The surface this binder covers is a patch of helices and loops on a recombinase family protein from an unclassified Kitasatospora, possibly just one domain of it. The helices offer leucines and a tryptophan beside charged side chains, and the loops carry several acidic residues. The binder is a nanobody of 119 residues, numbered sequentially along its chain, not by an antibody scheme. Nothing here was measured: every structure and outcome is a computed prediction.

Target sequence: MQLANAASGWGSNSVTVASYVVSPGPGWPALQFSDCRAAAERHGWTVGREFTDYTPPGFERLDLGEQWRMTLRMAESGLLDGIVLHDLTTVTSDTQDYLTLVNWAADHCTFALVVNGGEYGRDHLIGRRPVTTTAVA

Starting nanobody: QVQLVESGGGLVQPGGSLRLSCAASGSISSFFSVGWYRQAPGEQRESVASMRSSGKTSYADSVKGRFTISRDNAKNTVALQMNSLKPEDTAVYYCHAFDLSSKGAAEYWGQGTQVTVSS

In silico complex, binder last:
Amino acid sequence: MQLANAASGWGSNSVTVASYVVSPGPGWPALQFSDCRAAAERHGWTVGREFTDYTPPGFERLDLGEQWRMTLRMAESGLLDGIVLHDLTTVTSDTQDYLTLVNWAADHCTFALVVNGGEYGRDHLIGRRPVTTTAVA
Amino acid sequence: QVQLVESGGGLVQPGGSLRLSCAASGSISSFFSVGWYRQAPGEQRESVASMRSSGKTSYADSVKGRFTISRDNAKNTVALQMNSLKPEDTAVYYCHAFDLSSKGAAEYWGQGTQVTVSS
């Protein structure tokens, strides 16, 4: 919505997110990060960081990757406004995992936009929708 | 705030067995995940076995079929049964827990216990 940005000397703020991808191979997952950037772009968000954990073939990751754990802590602390998560099933193994993530995001005033939410659909939002500064800028 | 203390490490011959135990000062069944990592000299720390609060388990390929993670909620402990040990299993083993709750995203590490497999 139009704010008194220009009239009051108010600077604009933007929503800054981290993208997270579990890489299917040892190389940089450029296609998956491109999907995350496109999703952020549709909401007017800036991607400030891109995090990835590699899961070798045949390894079932239930321990949560180190960069995912870092991503969660950064969003919780306010260093990032939220997260763009490429695939929900890479960080949740069941409905209880999903509800834990939903409750955590709500309790810490953060969010995760899930590009591929599986049964929850594409571009599925977890947590509170951020107020996008659509500044008159 | 939450402390994790490992025990059960030691020296064992190839083909032998050890059981590691991790005692927690907080309720271990409420954590998002609990598990074991290991680190050999000059190498990066790697996940060995993990368990979600649901009881679902995961193992590194190098230990599948040989190691078993288990949890005892009454004793507030998590254990790693290690069978058919090989020299390449030699490492410091760390208990790890990750909580994701209204209190926040928090992770806890034990101080580690040495496992040495050699003849």

Each round makes one or two swaps in the nanobody and compares the result with the baseline, the best design so far.

Round 1 changes serine 58 to asparagine and serine 101 to valine. Ser58, in CDR2, hydrogen bonds to the backbone of target Glu60 and rests against Leu62, while Ser101, in CDR3, only grazes the target's Trp104 and His108. Predicted binding is much weaker. The variant has no reliable placement on the target, and neither swap can be blamed individually.

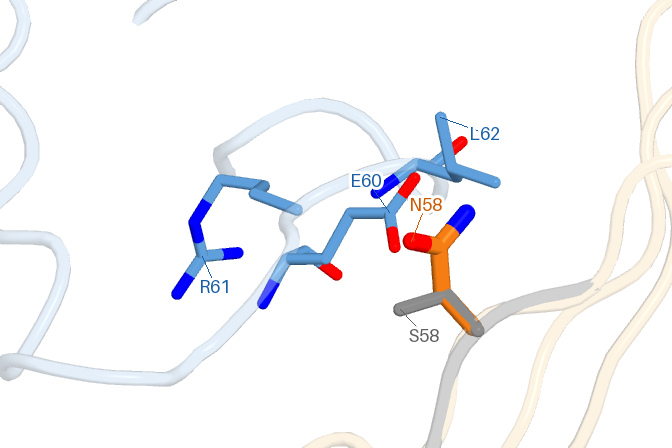
Serine 58 to asparagine on the baseline pose, with the old side chain gray, the new one orange, and target Glu60, Arg61 and Leu62 blue. Each close-up shows one of several predicted models, with close polar atoms joined by dashes; the discussion ignores those that don't recur across predictions.

Round 2 takes serine 33 to tyrosine in CDR1, where the serine lightly brushes target Leu62 and Asp63. The modelled interface deteriorates sharply, and no dependable pose emerges. A light contact need not mean spare room, and the ring probably crowds the target loop.

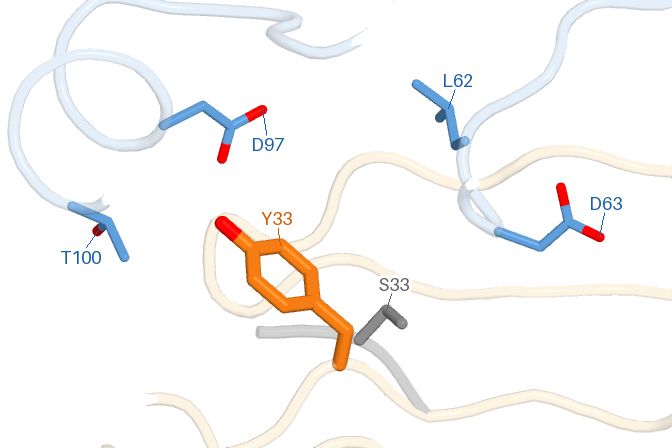
Serine 33 to tyrosine on the baseline pose, near target Leu62 and Asp63.

Round 3 turns lysine 56 to threonine. This CDR2 lysine forms a salt bridge with target Glu60 and lies against Leu62. The swap is predicted to boost binding and joins the baseline. Thr56 only skims target Asp94, but contacts shift elsewhere: the nanobody's Ser33 gains a hydrogen bond to target Asp63, and its Ser47 and Ser50 settle against target Leu62. Framework links to target Arg69 and Glu66 are lost. Perhaps the shorter side chain lets the nanobody seat better, outweighing the lost pairings.

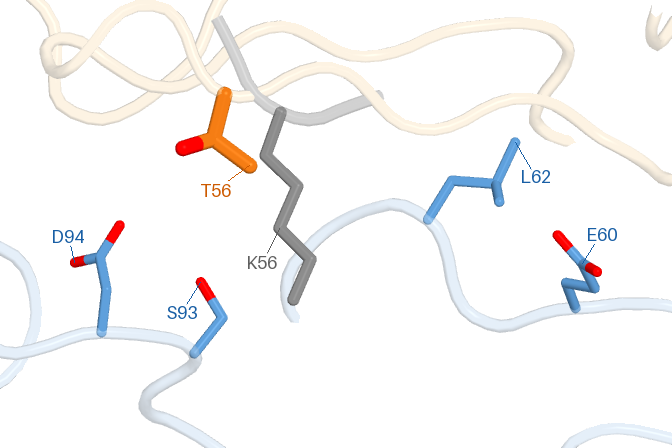
Lysine 56 to threonine, with target Glu60, Leu62, Ser93 and Asp94.

In round 4 the swap is serine 102 to asparagine. This CDR3 serine sits against target Asp107, and its backbone hydrogen bonds to target His108. The change is expected to hurt badly. Asparagine keeps both contacts, although in CDR2 Ser50 leaves target Leu62 and Ser53 loses a hydrogen bond to target Gln96. These changes do not readily explain so large a drop.

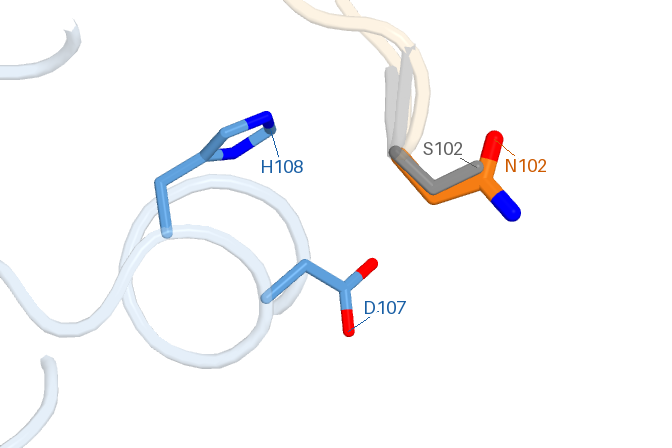
Serine 102 to asparagine, beside target Asp107 and His108.

Round 5 converts glycine 104 to aspartate, at a CDR3 position in faint contact with target Glu76, Trp104 and His108. This is predicted to diminish binding severely, leaving the pose uncertain. The carboxylate may be repelled by that glutamate, or the loop may need glycine's flexibility.

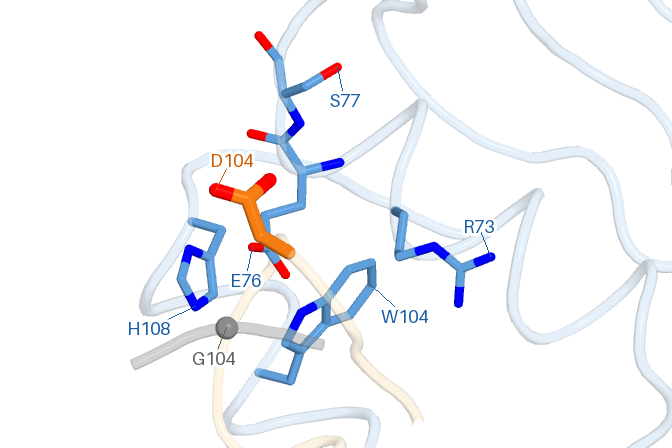
Glycine 104 to aspartate on the baseline pose, near target Glu76, Trp104 and His108.

Round 6 pairs arginine 52 to serine with serine 53 to arginine, both in CDR2. Arg52 has a salt bridge with target Asp97, and Ser53 a hydrogen bond with target Gln96. Predicted binding is weaker. Ser52 now bonds through its backbone to target Asp63, and Arg53 hydrogen bonds to target Thr100. Moving the charge along by one residue forfeits the salt bridge, a plausible cost, though the swaps are not separated.

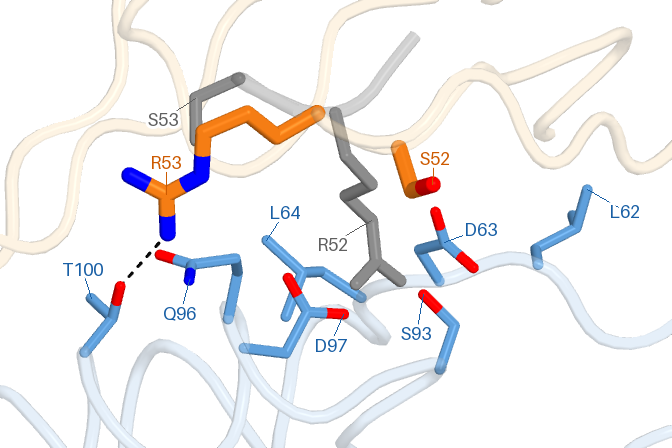
Arginine 52 to serine and serine 53 to arginine, with target Asp63, Gln96, Asp97 and Thr100.

Round 7 changes serine 53 to methionine, again at the residue that hydrogen bonds to target Gln96. The modelled interface improves, and the baseline now carries Met53 with Thr56. Methionine makes only glancing contact with target Gln96 and Thr100. Meanwhile framework Tyr37 regains a hydrogen bond to target Arg69, and framework Asp61 meets target Phe59. A flexible, uncharged side chain may cover this helix edge well, but the direct contact is too slight to settle the reason.

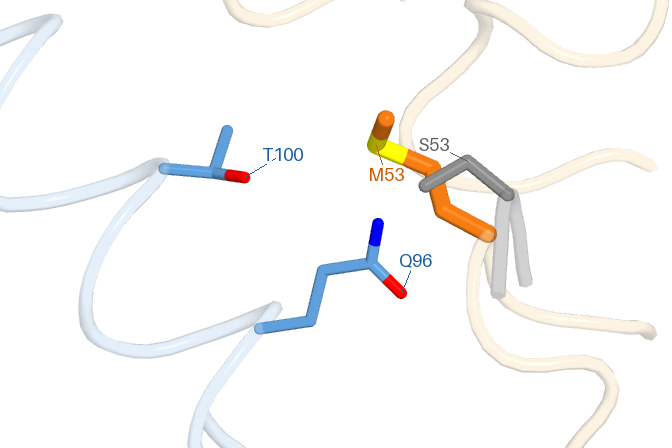
Serine 53 to methionine, beside target Gln96 and Thr100.

Round 8 takes serine 58 to aspartate, where the serine leans on target Leu62. The swap is expected to hurt. Asp58 lies against target Arg61 instead, without forming a salt bridge, so in this background it may give up a contact for little return.

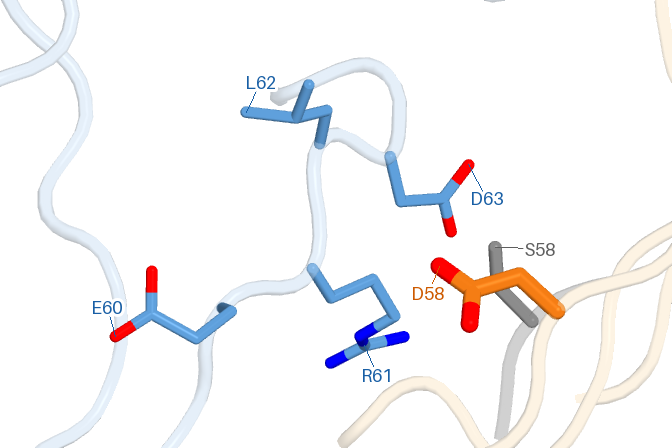
Serine 58 to aspartate, along target Glu60 through Asp63.

Round 9 shortens glutamate 107 to aspartate. This CDR3 glutamate rests on target Arg69 and forms salt bridges with both Arg69 and Arg73. Predicted binding is essentially unchanged, and the baseline stays. Aspartate keeps all these contacts, suggesting that charge matters more than length here. Elsewhere, the nanobody's Arg52 gains a hydrogen bond to target Ser93, while its Tyr37 and Asp61 lose their round 7 gains.

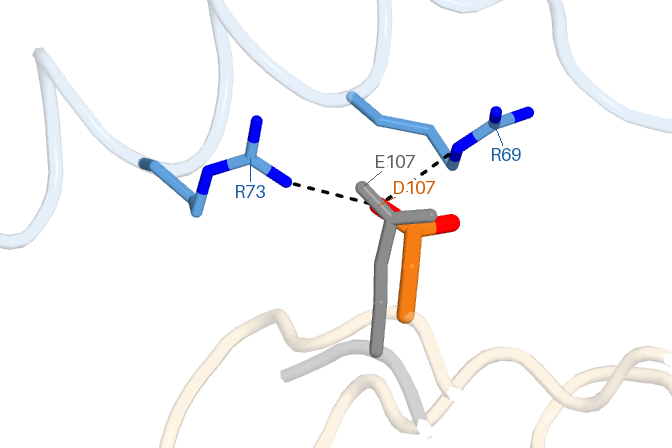
Glutamate 107 to aspartate, facing target Arg69 and Arg73.

Round 10 combines serine 58 to tyrosine with lysine 103 to arginine. The serine contacts target Leu62, and the CDR3 lysine just reaches target His108. Together they are predicted to diminish binding greatly, and no credible complex forms. Tyrosine may be too bulky beside the target loop, but the arginine could also contribute.

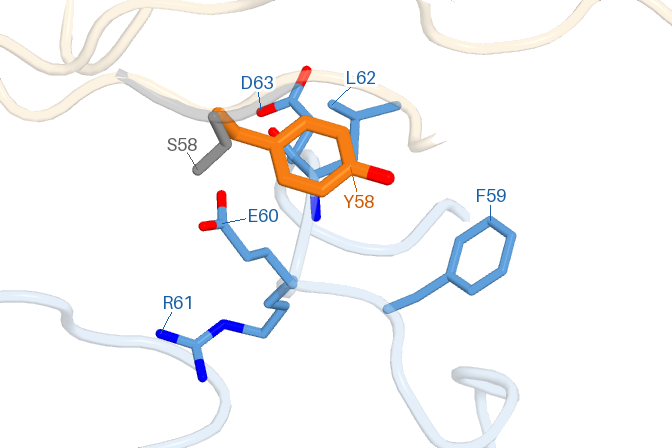
Serine 58 to tyrosine on the baseline pose, along target Phe59 through Asp63.

Round 11 changes tyrosine 59 to isoleucine and leucine 100 to aspartate. The nanobody's Tyr59 hardly meets target Leu62, whereas its Leu100 nestles among target Leu72, Thr100, Leu101 and Trp104. The modelled interface deteriorates drastically, with no trustworthy pose. Burying a charge in that largely hydrophobic pocket is the likelier cause, although neither swap is tested alone.

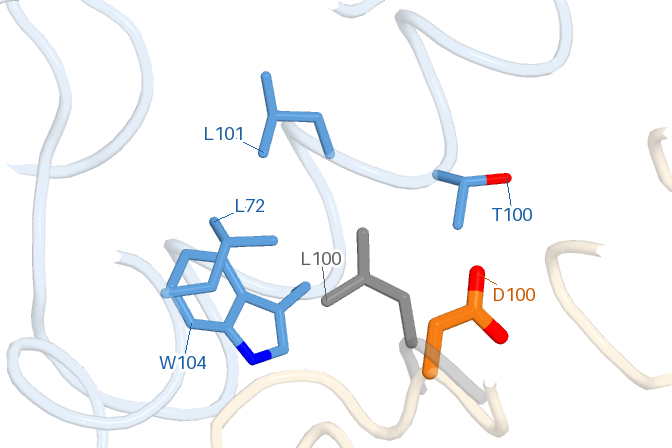
Leucine 100 to aspartate on the baseline pose, among target Leu72, Thr100, Leu101 and Trp104.

Round 12 brings threonine 56 to isoleucine and phenylalanine 98 to serine. Thr56 grazes target Ser93 and Asp94, and Phe98, in CDR3, presses against target Leu64, Arg69 and Leu72. Binding is predicted to be far weaker, and the placement is unresolved. Removing the ring probably leaves a hydrophobic gap, though the isoleucine may share responsibility.

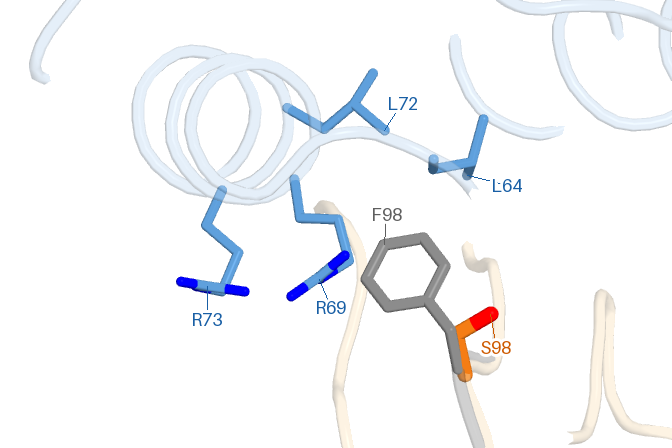
Phenylalanine 98 to serine on the baseline pose, with target Leu64, Arg69 and Leu72.

Round 13 enlarges alanine 105 to leucine, at a CDR3 residue whose backbone hydrogen bonds to target Glu76. This is expected to hurt considerably. With no firm pose to inspect, we can only infer that the larger side chain pushes the backbone away from the target helix.

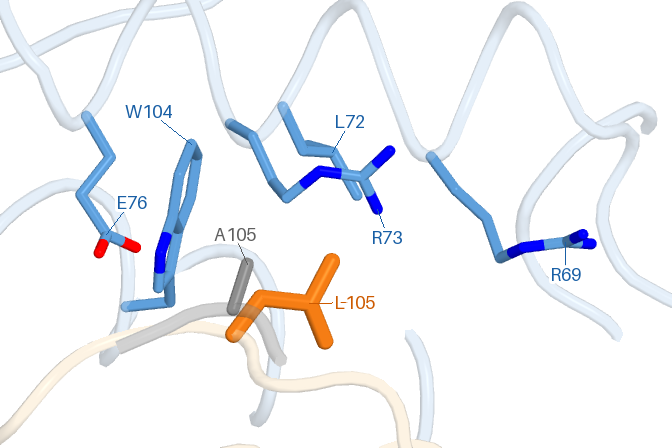
Alanine 105 to leucine on the baseline pose, near target Leu72, Arg73 and Glu76.

Round 14 changes threonine 56 to aspartate, at the fringe of target Ser93 and Asp94. Predicted binding becomes much weaker, with no reliable pose. The two side chains are similar in size, so repulsion from the target's aspartate is a reasonable explanation.

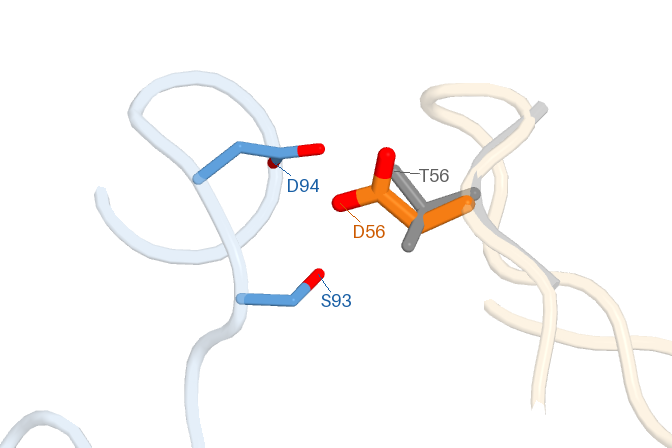
Threonine 56 to aspartate on the baseline pose, beside target Ser93 and Asp94.

Round 15 joins phenylalanine 32 to tyrosine with serine 102 to glycine. Phe32, in CDR1, fits against target Leu64, Asp97 and Thr100, while Ser102 contacts target Asp107 and His108. The modelled interface deteriorates steeply, and the pose is in doubt. The added hydroxyl may lack room, or glycine may loosen CDR3.

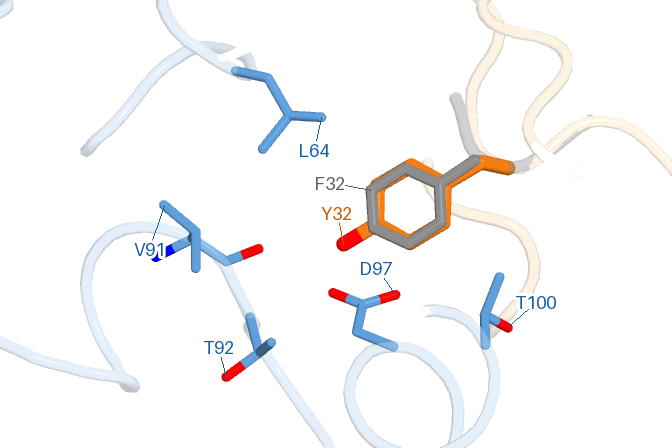
Phenylalanine 32 to tyrosine on the baseline pose, with target Leu64, Asp97 and Thr100.

Round 16 trims serine 50 to alanine. This CDR2 serine hydrogen bonds to the backbone of target Leu62 and rests on Asp63. The swap is predicted to diminish binding heavily, and no convincing complex results. Since only a hydroxyl is removed, its hydrogen bond probably matters in this baseline.

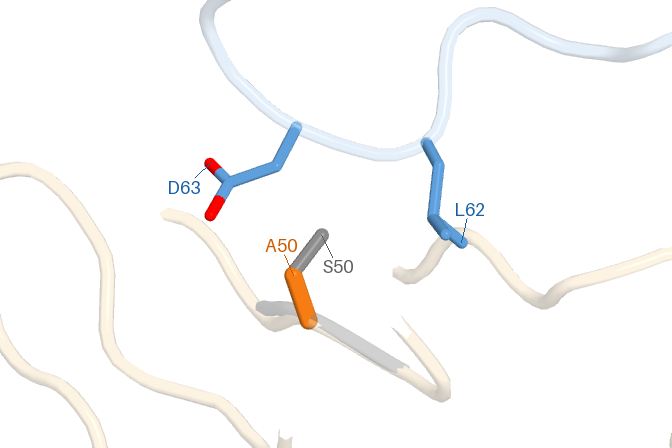
Serine 50 to alanine on the baseline pose, beside target Leu62 and Asp63.

Round 17 combines serine 58 to aspartate with glutamate 107 to aspartate. The serine lies on target Leu62, and the glutamate pairs with target Arg69 and Arg73. The combination is expected to help, and both swaps enter the baseline. Asp58 only brushes target Arg61 and Leu62, and the nanobody's Asp107 retains both salt bridges. As in round 9, its Arg52 gains a bond to target Ser93 and its Tyr37 loses one to target Arg69. Separately, one swap was predicted to hurt and the other to be neutral, so the gain belongs to the pair. The contacts do not show why.

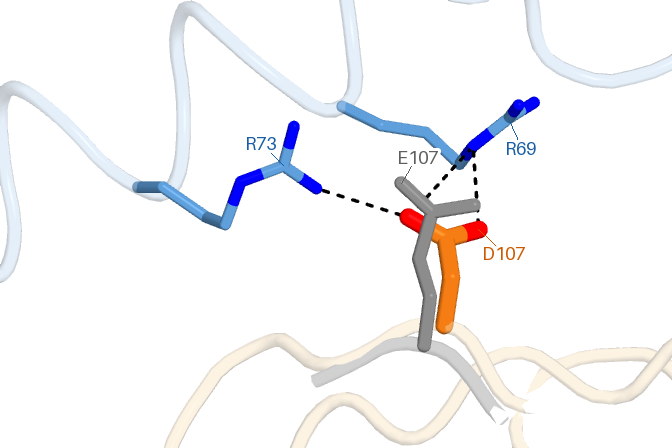
Glutamate 107 to aspartate, with target Arg69 and Arg73.

The best design overall therefore carries Met53, Thr56, Asp58 and Asp107. Its modelled interface is confident, and its predicted binding is far stronger than at the start.

Final nanobody: QVQLVESGGGLVQPGGSLRLSCAASGSISSFFSVGWYRQAPGEQRESVASMRMSGTTDYADSVKGRFTISRDNAKNTVALQMNSLKPEDTAVYYCHAFDLSSKGAADYWGQGTQVTVSS

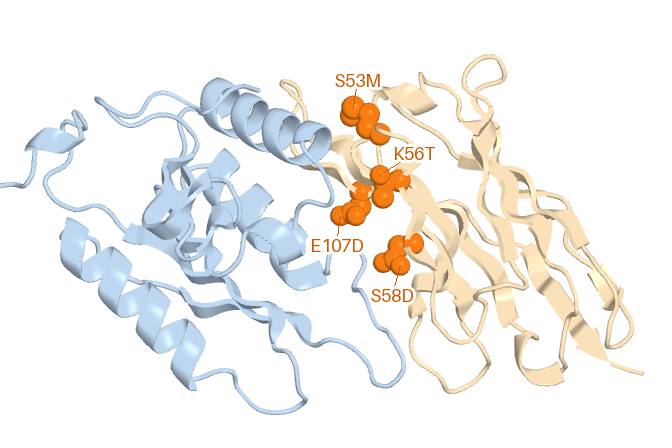
The whole final complex, with the target pale blue, the nanobody pale orange, and side chains that differ from the start as orange spheres.

For this target, the predictions favor a hydrophobic core bordered by matched charges. The nanobody's Phe32, Phe98 and Leu100 cover target Leu64, Leu72, Thr100, Leu101 and Trp104, and they appear worth keeping, although each was changed only alongside another swap. An acidic residue at binder position 107 meets target Arg69 and Arg73, while binder Arg52 ends up pairing with target Asp63 and Asp97.

In CDR2, the predictions favor a hydroxyl at position 50, methionine at 53 against target Gln96, and threonine at 56, which hydrogen bonds to target Asp94 in the final model. Aspartate at 58 is favored only together with aspartate at 107. They argue against enlarging the nanobody's Ser33, Ser102 or Ala105, and against placing aspartate at its positions 56 and 104, where the target already presents acidic side chains.